Substitutions in a nanobody designed against TusC

The target was the sulfurtransferase complex subunit TusC from Gammaproteobacteria.

Target sequence: MKSVAFVFSHMPYGTSSGLEGLNAALAVGRLNKNLGIFFIGDGILQLYPDQHPEIILNRHYYSTFYVLKLYGIKKYYLCFDSLVERGLSVKEFHLLDVNIVDSKTIKKQLVSYDHVLTF

Starting nanobody, numbered sequentially along the chain: QVQLQESGGGLVQAGGSLRLSCAASGSTSRVLAMGWYRQAPGKEREQVAGILRNGSTNYADSVKGRFTISRDNDTVYLQMNSLKPEDTAVYYCAAALSVRLDRESDYDYWGQGTQVTVSS

Backbone model:
Amino acid sequence: MKSVAFVFSHMPYGTSSGLEGLNAALAVGRLNKNLGIFFIGDGILQLYPDQHPEIILNRHYYSTFYVLKLYGIKKYYLCFDSLVERGLSVKEFHLLDVNIVDSKTIKKQLVSYDHVLTF
Amino acid sequence: QVQLQESGGGLVQAGGSLRLSCAASGSTSRVLAMGWYRQAPGKEREQVAGILRNGSTNYADSVKGRFTISRDNDTVYLQMNSLKPEDTAVYYCAAALSVRLDRESDYDYWGQGTQVTVSS
């Protein structure tokens, strides 16, 4: 079974790329459990809990990432360097069981995948 | 390929202080977290304190305000003040290449441990 990496690189607002990536990962994840989900750059904000009331409207979208876990997808990676650049705390990233690793490790991991899709 | 060497353990009276050191060597450039665990006789191993490469720290409730973890390059320190007999344990240094919340099993490398004994 081919390995597929889904790379989220954009924030949840101002573009639909995050939602498109999530929908693609869910569609593939029904049939293929050999998926890696990667959050880099602004993409780490896809998993950052919203502190504003208007952002509650995106809660269905944010919490829908949890469905990947219910599908048995286990490999979640979040870039440590991206956290540091944005001044964010690792304690906020609890929706999924993410492996927080440095950017060099993410690049090494991605080379090992048969397919890499970026959103 | 990370080796950890603890030092600084010993016997101390209640109310006293000790400073533990853990020197990391080998392939340390990708270590993102280091920490201290302890295991008392007849008890499960528990996390005492942790520190991330960016300086963020965490502590077990039982040691907050008394213990301070710090890092200088590849060496991590645990300053233990106001020691109690309950702090008696073997203290282990650990290092991780990845970080997950609340998971001891995420630590990839462990030291051999250093004994801390606090007498009344």

All structures were predicted, and every binding outcome was computed from them rather than measured.

Round 1 tested Arg53Tyr/Arg103Asn in the nanobody. Arg53, in CDR2, had rested against target Phe80 and formed a salt bridge with Asp81, while Arg103, in CDR3, had paired with target Asp97. The variant scored below the parent sequence and was dropped. It had no reliable docked position. Neutral residues cannot form salt bridges, so either lost charge may have mattered.

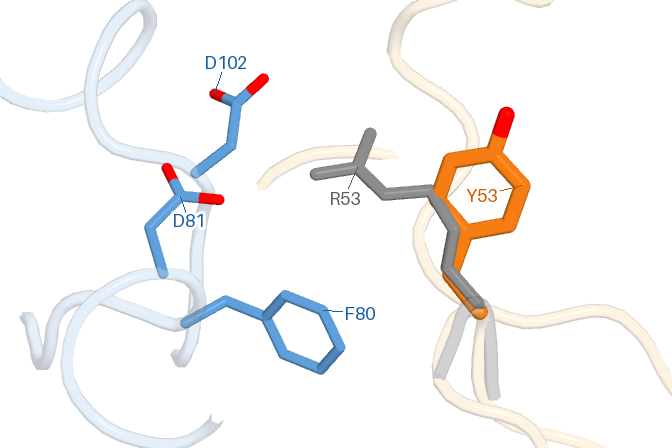
Arg53Tyr overlaid on the parent pose near target Phe80, Asp81 and Asp102, with the old side chain gray, the new one orange and target residues blue. These views use one predicted model apiece and draw its polar contacts as dashes; some don't hold up in repeat predictions, and the text doesn't count them.

Round 2 made Leu32Phe in CDR1, where the leucine had lain against target Phe80 and Val101. Computed binding went down, and leucine was retained. The complex could not be modelled with confidence, possibly because a rigid aromatic ring was too bulky for this hydrophobic site.

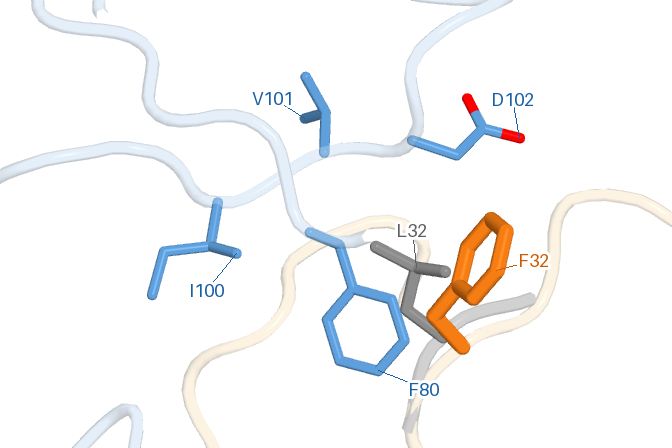
Leu32Phe overlaid on the parent pose near target Phe80, Val101 and Asp102.

In round 3, Leu101Trp/Arg103His changed a CDR3 leucine that had contacted target Val90, Lys91, Phe93 and His94, along with the arginine paired with target Asp97. The variant was predicted to bind far better and became the parent sequence. Trp101 lay against Lys91, Phe93 and His94, whereas His103 only grazed Lys91. Binder Val99 gained packing with target Ile100, and binder Arg100 lost packing with target Asn99. The broad indole probably suited the aromatic target loop, although the substitutions were not tested separately.

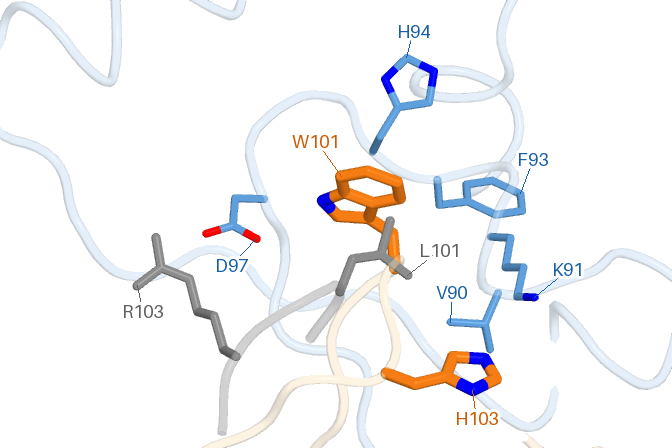
Leu101Trp/Arg103His with target Val90, Lys91, Phe93, His94 and Asp97.

Round 4 introduced Ser29Arg/Ser98Gly. In CDR1, Ser29 had brushed target Asp102 and Lys104, and in CDR3, Ser98 had lightly touched the target strand from Asn99 to Val101. The pair was predicted to impair binding severely and was discarded. No dependable pose emerged. Such faint contacts explained little, but glycine may have loosened CDR3, or arginine may have been repelled by Lys104.

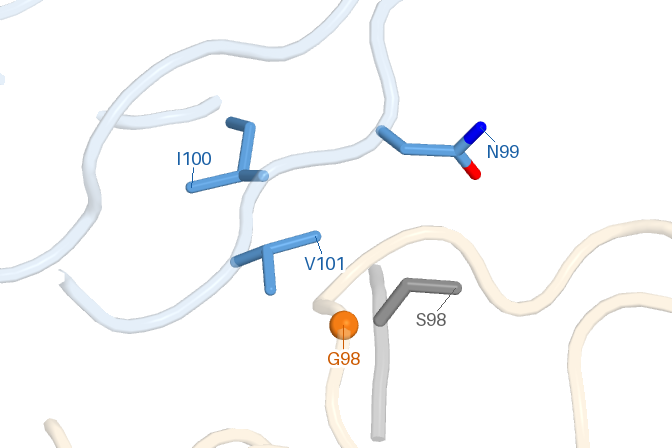
Ser98Gly beside target Asn99, Ile100 and Val101.

Round 5 combined Leu97Phe/Ser98Gly, at neighboring CDR3 residues that had only skimmed the target strand around Ile100 and Val101. This variant underperformed the parent sequence by a wide margin in silico and was rejected. Its placement was uncertain. Sharing Ser98Gly with round 4 cast suspicion on the glycine, though the larger phenylalanine could also have distorted the loop.

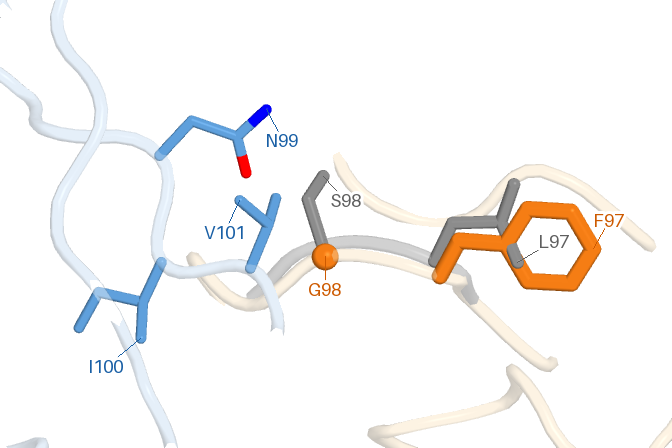
Leu97Phe/Ser98Gly beside target Asn99, Ile100 and Val101.

Arg100Lys/Trp101Asp followed in round 6. Binder Arg100 had made a salt bridge to target Asp97 and a hydrogen bond to Asn99, and Trp101 had covered target Lys91, Phe93 and His94. Computed binding fell sharply, leaving the parent sequence in place. Lys100 kept the salt bridge but not the hydrogen bond, and Asp101 packed only against His94. Trading a large ring for a small carboxylate near target Asp97 was the likelier cause.

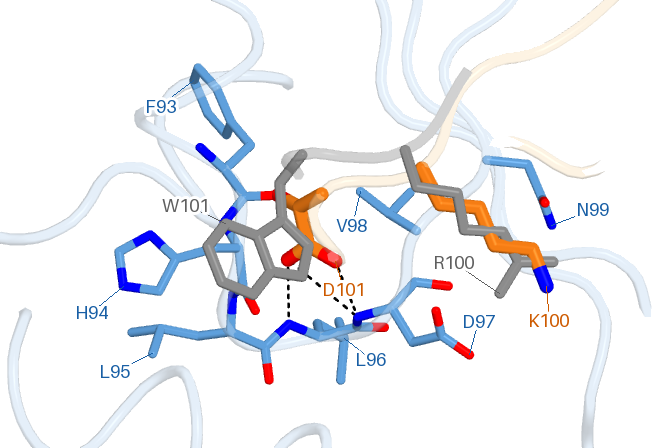
Arg100Lys/Trp101Asp with target Phe93, His94, Asp97 and Asn99.

Round 7 tested Arg30Tyr/Arg100Tyr. Arg30, in CDR1, had contacted target Asp102, Lys104 and Thr105 while sitting near the like charge of Lys108. Arg100 had bonded to target Asp97 and Asn99. The variant scored far below the parent sequence and was set aside. It lacked a trustworthy pose, and losing the salt bridge to Asp97 may have outweighed any relief of repulsion at position 30.

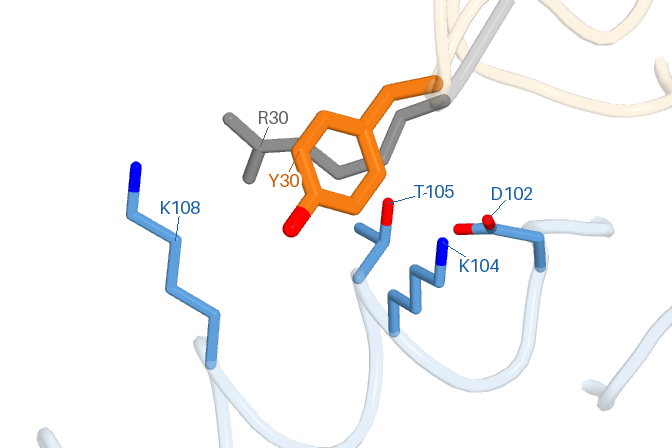
Arg30Tyr overlaid on the parent pose near target Asp102, Lys104, Thr105 and Lys108.

Round 8 made Leu32Met, replacing a binder leucine that by then touched target Phe80, Val101 and Asp102. Methionine was predicted to bind much worse and was not kept. The model gave no firm binding position. Together with the phenylalanine result, this suggested that hydrophobicity alone was insufficient and that a longer side chain fitted poorly.

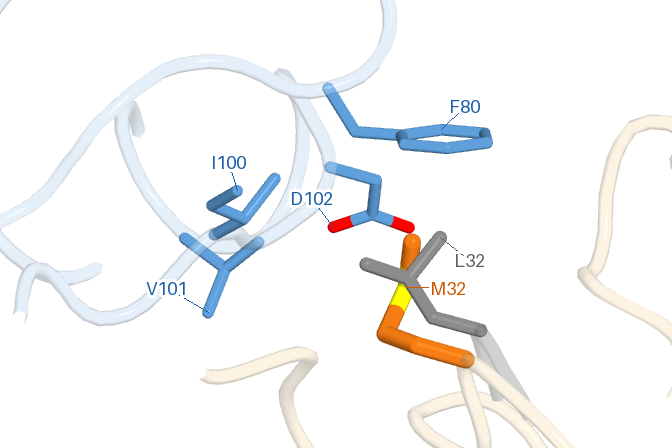
Leu32Met with target Phe80, Val101 and Asp102.

In round 9, Leu32Ile altered the same leucine against target Phe80, Val101 and Asp102. Computed binding went up, and the variant became the parent sequence. Ile32 retained Phe80 and Asp102 but not Val101, and binder Arg100 lost its hydrogen bond to target Asn99. The contacts therefore did not explain the gain. A compact, beta-branched side chain may have fitted better or steadied the local backbone.

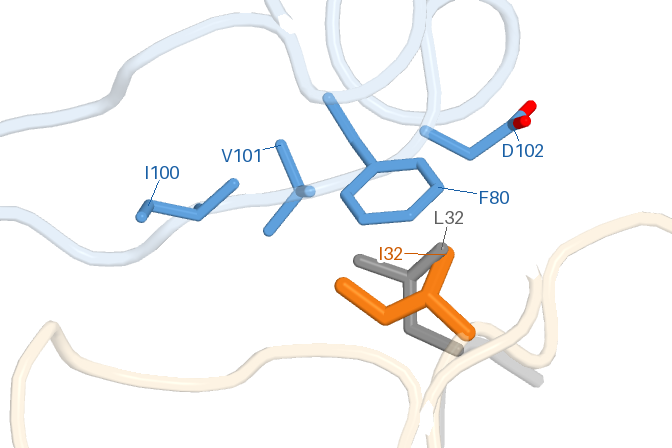
Leu32Ile with target Phe80, Val101 and Asp102.

Round 10 introduced Arg100Asn/His103Val into CDR3. Arg100 had packed and formed a salt bridge with target Asp97, and His103 had leaned on target Lys91. The substitutions were predicted to impair binding greatly and were abandoned. Docking was unreliable. As in round 7, position 100 had lost its positive charge, a plausible cause that could not be separated from the accompanying change.

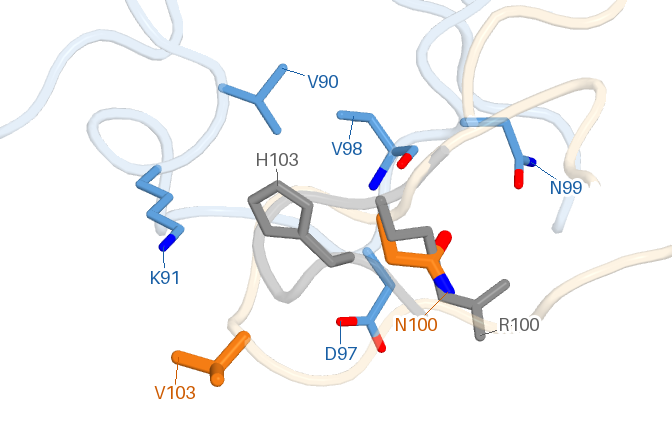
Arg100Asn/His103Val with target Lys91, Asp97 and Asn99.

Round 11 tested Arg30Leu/His103Ala. Binder Arg30 had touched target Asp102 and Thr105 close to the positive Lys108, while His103 had contacted target Lys91. The variant outperformed the parent sequence in silico and replaced it. Leu30 packed against Asp102 and Lys104, Ala103 made no consistent contact, and binder Ile32 now reached target Val101. Leucine plausibly removed repulsion while meeting the hydrocarbon stem of Lys104, though alanine may also have contributed. The histidine contact appeared dispensable.

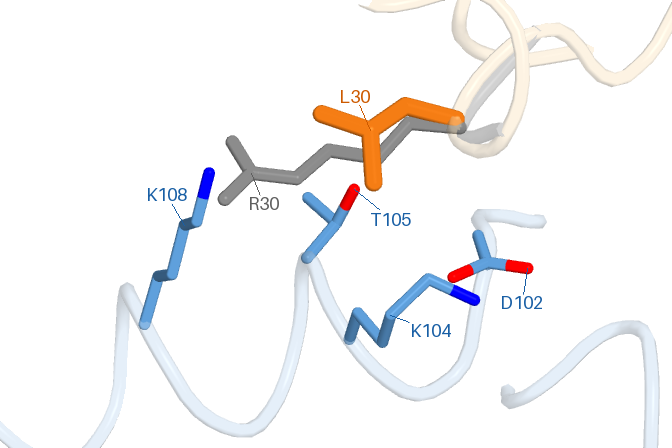
Arg30Leu with target Asp102, Lys104, Thr105 and Lys108.

Ile32Leu/Trp101Pro came in round 12. Binder Ile32 had lain against target Phe80, Val101 and Asp102, and Trp101 had spanned target Lys91, Phe93, His94 and Asp97. Computed binding dropped steeply, so neither was adopted. No convincing complex was obtained. The leucine reversed the gain of round 9, and proline probably added to the loss by removing the indole and constraining the CDR3 backbone.

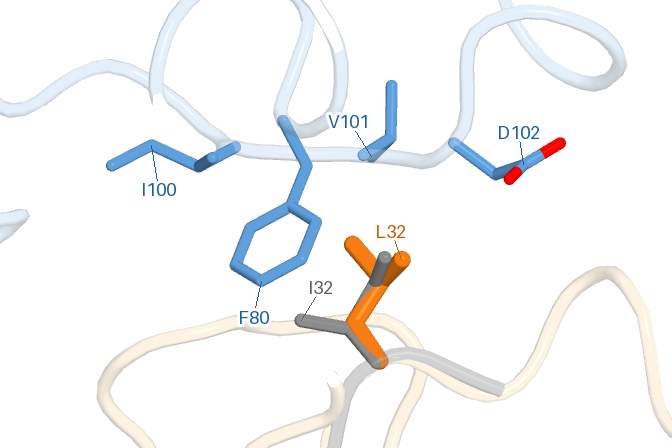
Ile32Leu overlaid on the parent pose near target Phe80, Val101 and Asp102.

Round 13 made Ser29Leu/Asn54Leu. Binder Ser29 had made glancing contact with target Asp102 and Lys104, and Asn54, in CDR2, had rested on the target helix at Phe80 and Val84. The variant scored well below the parent sequence and was discarded. Leu29 only brushed Thr105 and Lys108, and Leu54 kept Val84 but lost Phe80. Binder Leu52 also lost target Val90, although Arg100 regained its hydrogen bond to target Asn99. The larger side chains may have shifted CDR2 from its seat.

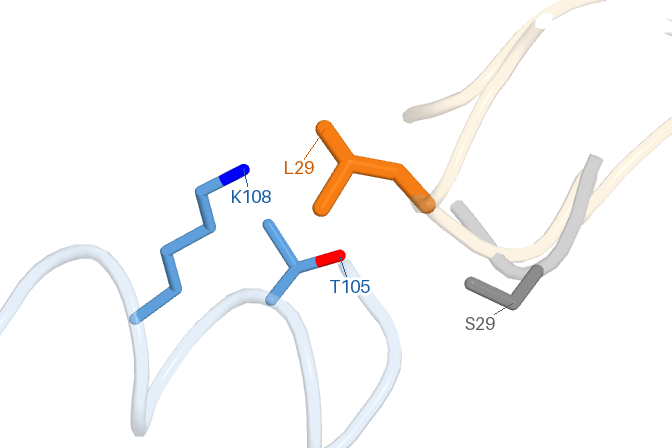
Ser29Leu near target Thr105 and Lys108, with the parent nanobody overlaid on the variant's pose.

Round 14 tested Ser98Asn alone, at the CDR3 serine that had lightly touched target Asn99, Ile100 and Val101. The substitution was predicted to impair binding strongly, and serine stayed. The pose could not be established. Since both glycine variants had also fared poorly, serine may have combined a small size with support for the loop, next to the backbone hydrogen bond between binder Val99 and target Ile100.

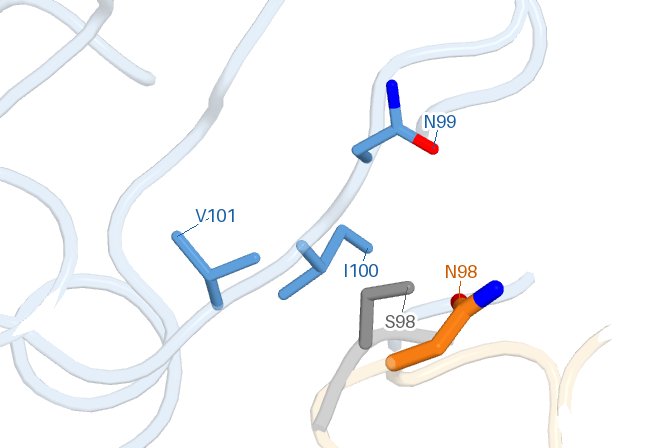
Ser98Asn overlaid on the parent pose near target Asn99, Ile100 and Val101.

In round 15, Leu97Val/Val99Arg changed a CDR3 leucine that had grazed target Ile100 and Val101, and the valine that had packed against Ile100 and bonded to its backbone. The variant was predicted to bind far worse and was rejected. Its position on the target was unresolved. A long, charged arginine may have disrupted the close backbone pairing, though shortening Leu97 could also have mattered.

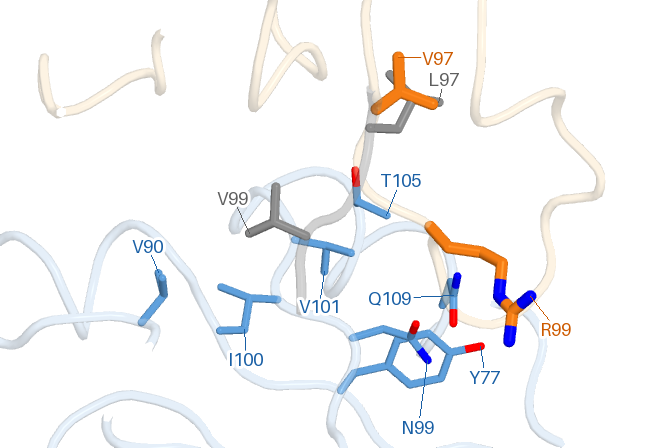
Leu97Val/Val99Arg overlaid on the parent pose near target Val90, Asn99, Ile100 and Val101.

Round 16 combined Asn54Gln/Leu97Val. Binder Asn54 had contacted target Phe80 and Val84, whereas Leu97 had been marginal to Ile100 and Val101. The pair underperformed badly in silico and was not carried forward. Again no credible pose was found. Glutamine may have been too long beside the helix, or valine may have altered the shape of CDR3.

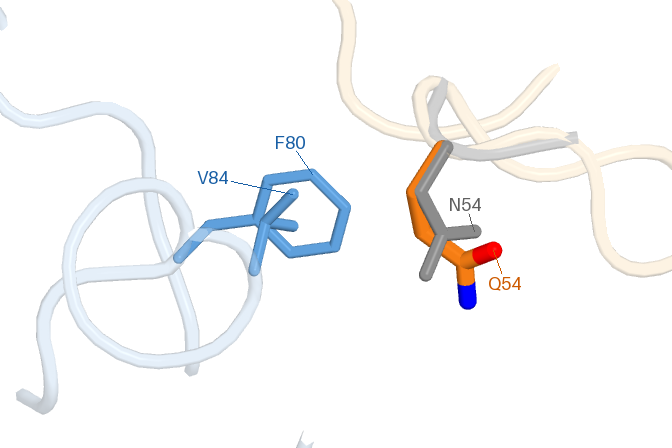
Asn54Gln overlaid on the parent pose near target Phe80 and Val84.

Round 17 introduced Leu52Phe/Trp101Ser. Leu52, in CDR2, had touched target Val90, and Trp101 had covered target Lys91, Phe93, His94 and Asp97. Computed binding went far down, and the parent sequence was retained. Phe52 still met Val90, while Ser101 contacted Val90, Lys91 and His94 and hydrogen-bonded to the Phe93 backbone. Binder Val99 also reached target Val90, but binder Asp102 came near the like-charged target Asp97. That repulsion and the missing indole probably outweighed the new contacts.

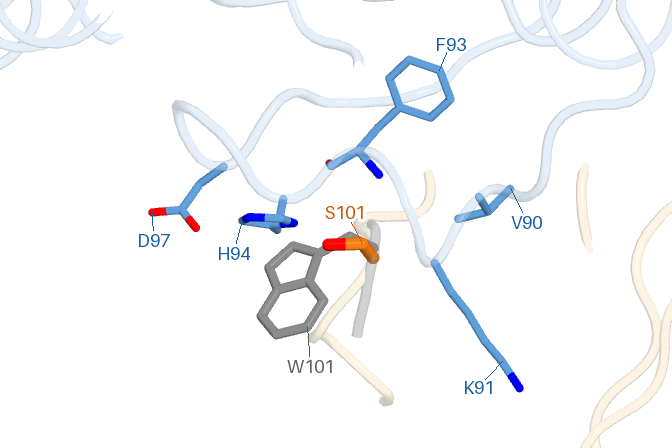
Trp101Ser with target Val90, Lys91, Phe93, His94 and Asp97.

The best design came from round 11 and carried Arg30Leu/Leu32Ile/Leu101Trp/Arg103Ala. It was predicted to bind far better than the starting nanobody, with a confidently modelled interface.

Final sequence: QVQLQESGGGLVQAGGSLRLSCAASGSTSLVIAMGWYRQAPGKEREQVAGILRNGSTNYADSVKGRFTISRDNDTVYLQMNSLKPEDTAVYYCAAALSVRWDAESDYDYWGQGTQVTVSS

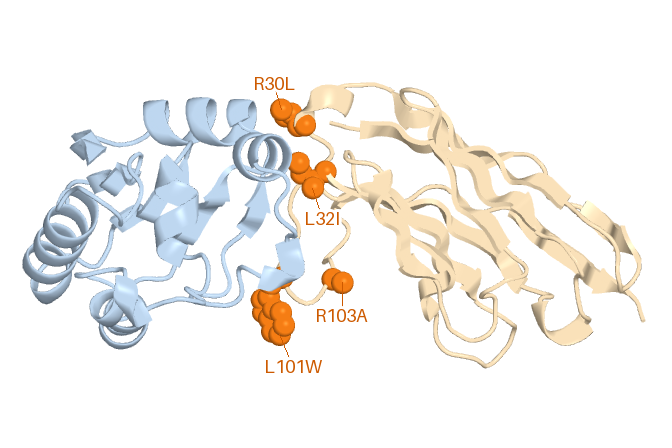
The whole final complex, with the target pale blue, the nanobody pale orange and side chains that differ from the start as orange spheres.

Overall, the predictions favored a CDR3 with a broad aromatic residue, Trp101, against target Lys91, Phe93 and His94, a positive Arg100 facing target Asp97, and Val99 pairing with the backbone of target Ile100. In CDR1, they favored compact, branched Ile32 against target Phe80 and Val101, and uncharged Leu30 beside target Lys104. CDR2 held the helical surface through Leu52 on target Val90, Asn54 on Phe80 and Val84, and Arg53 on Phe80 with salt bridges to Asp81 and Asp102. Binder position 103 needed no lasting contact.

The predictions argued most directly against phenylalanine or methionine at binder position 32 and asparagine at 98. Paired substitutions gave less certain grounds for avoiding small residues or proline at 101, a neutral residue at 53 or 100, larger residues at 29, 52, 54 or 99, glycine at 98 and changes to Leu97.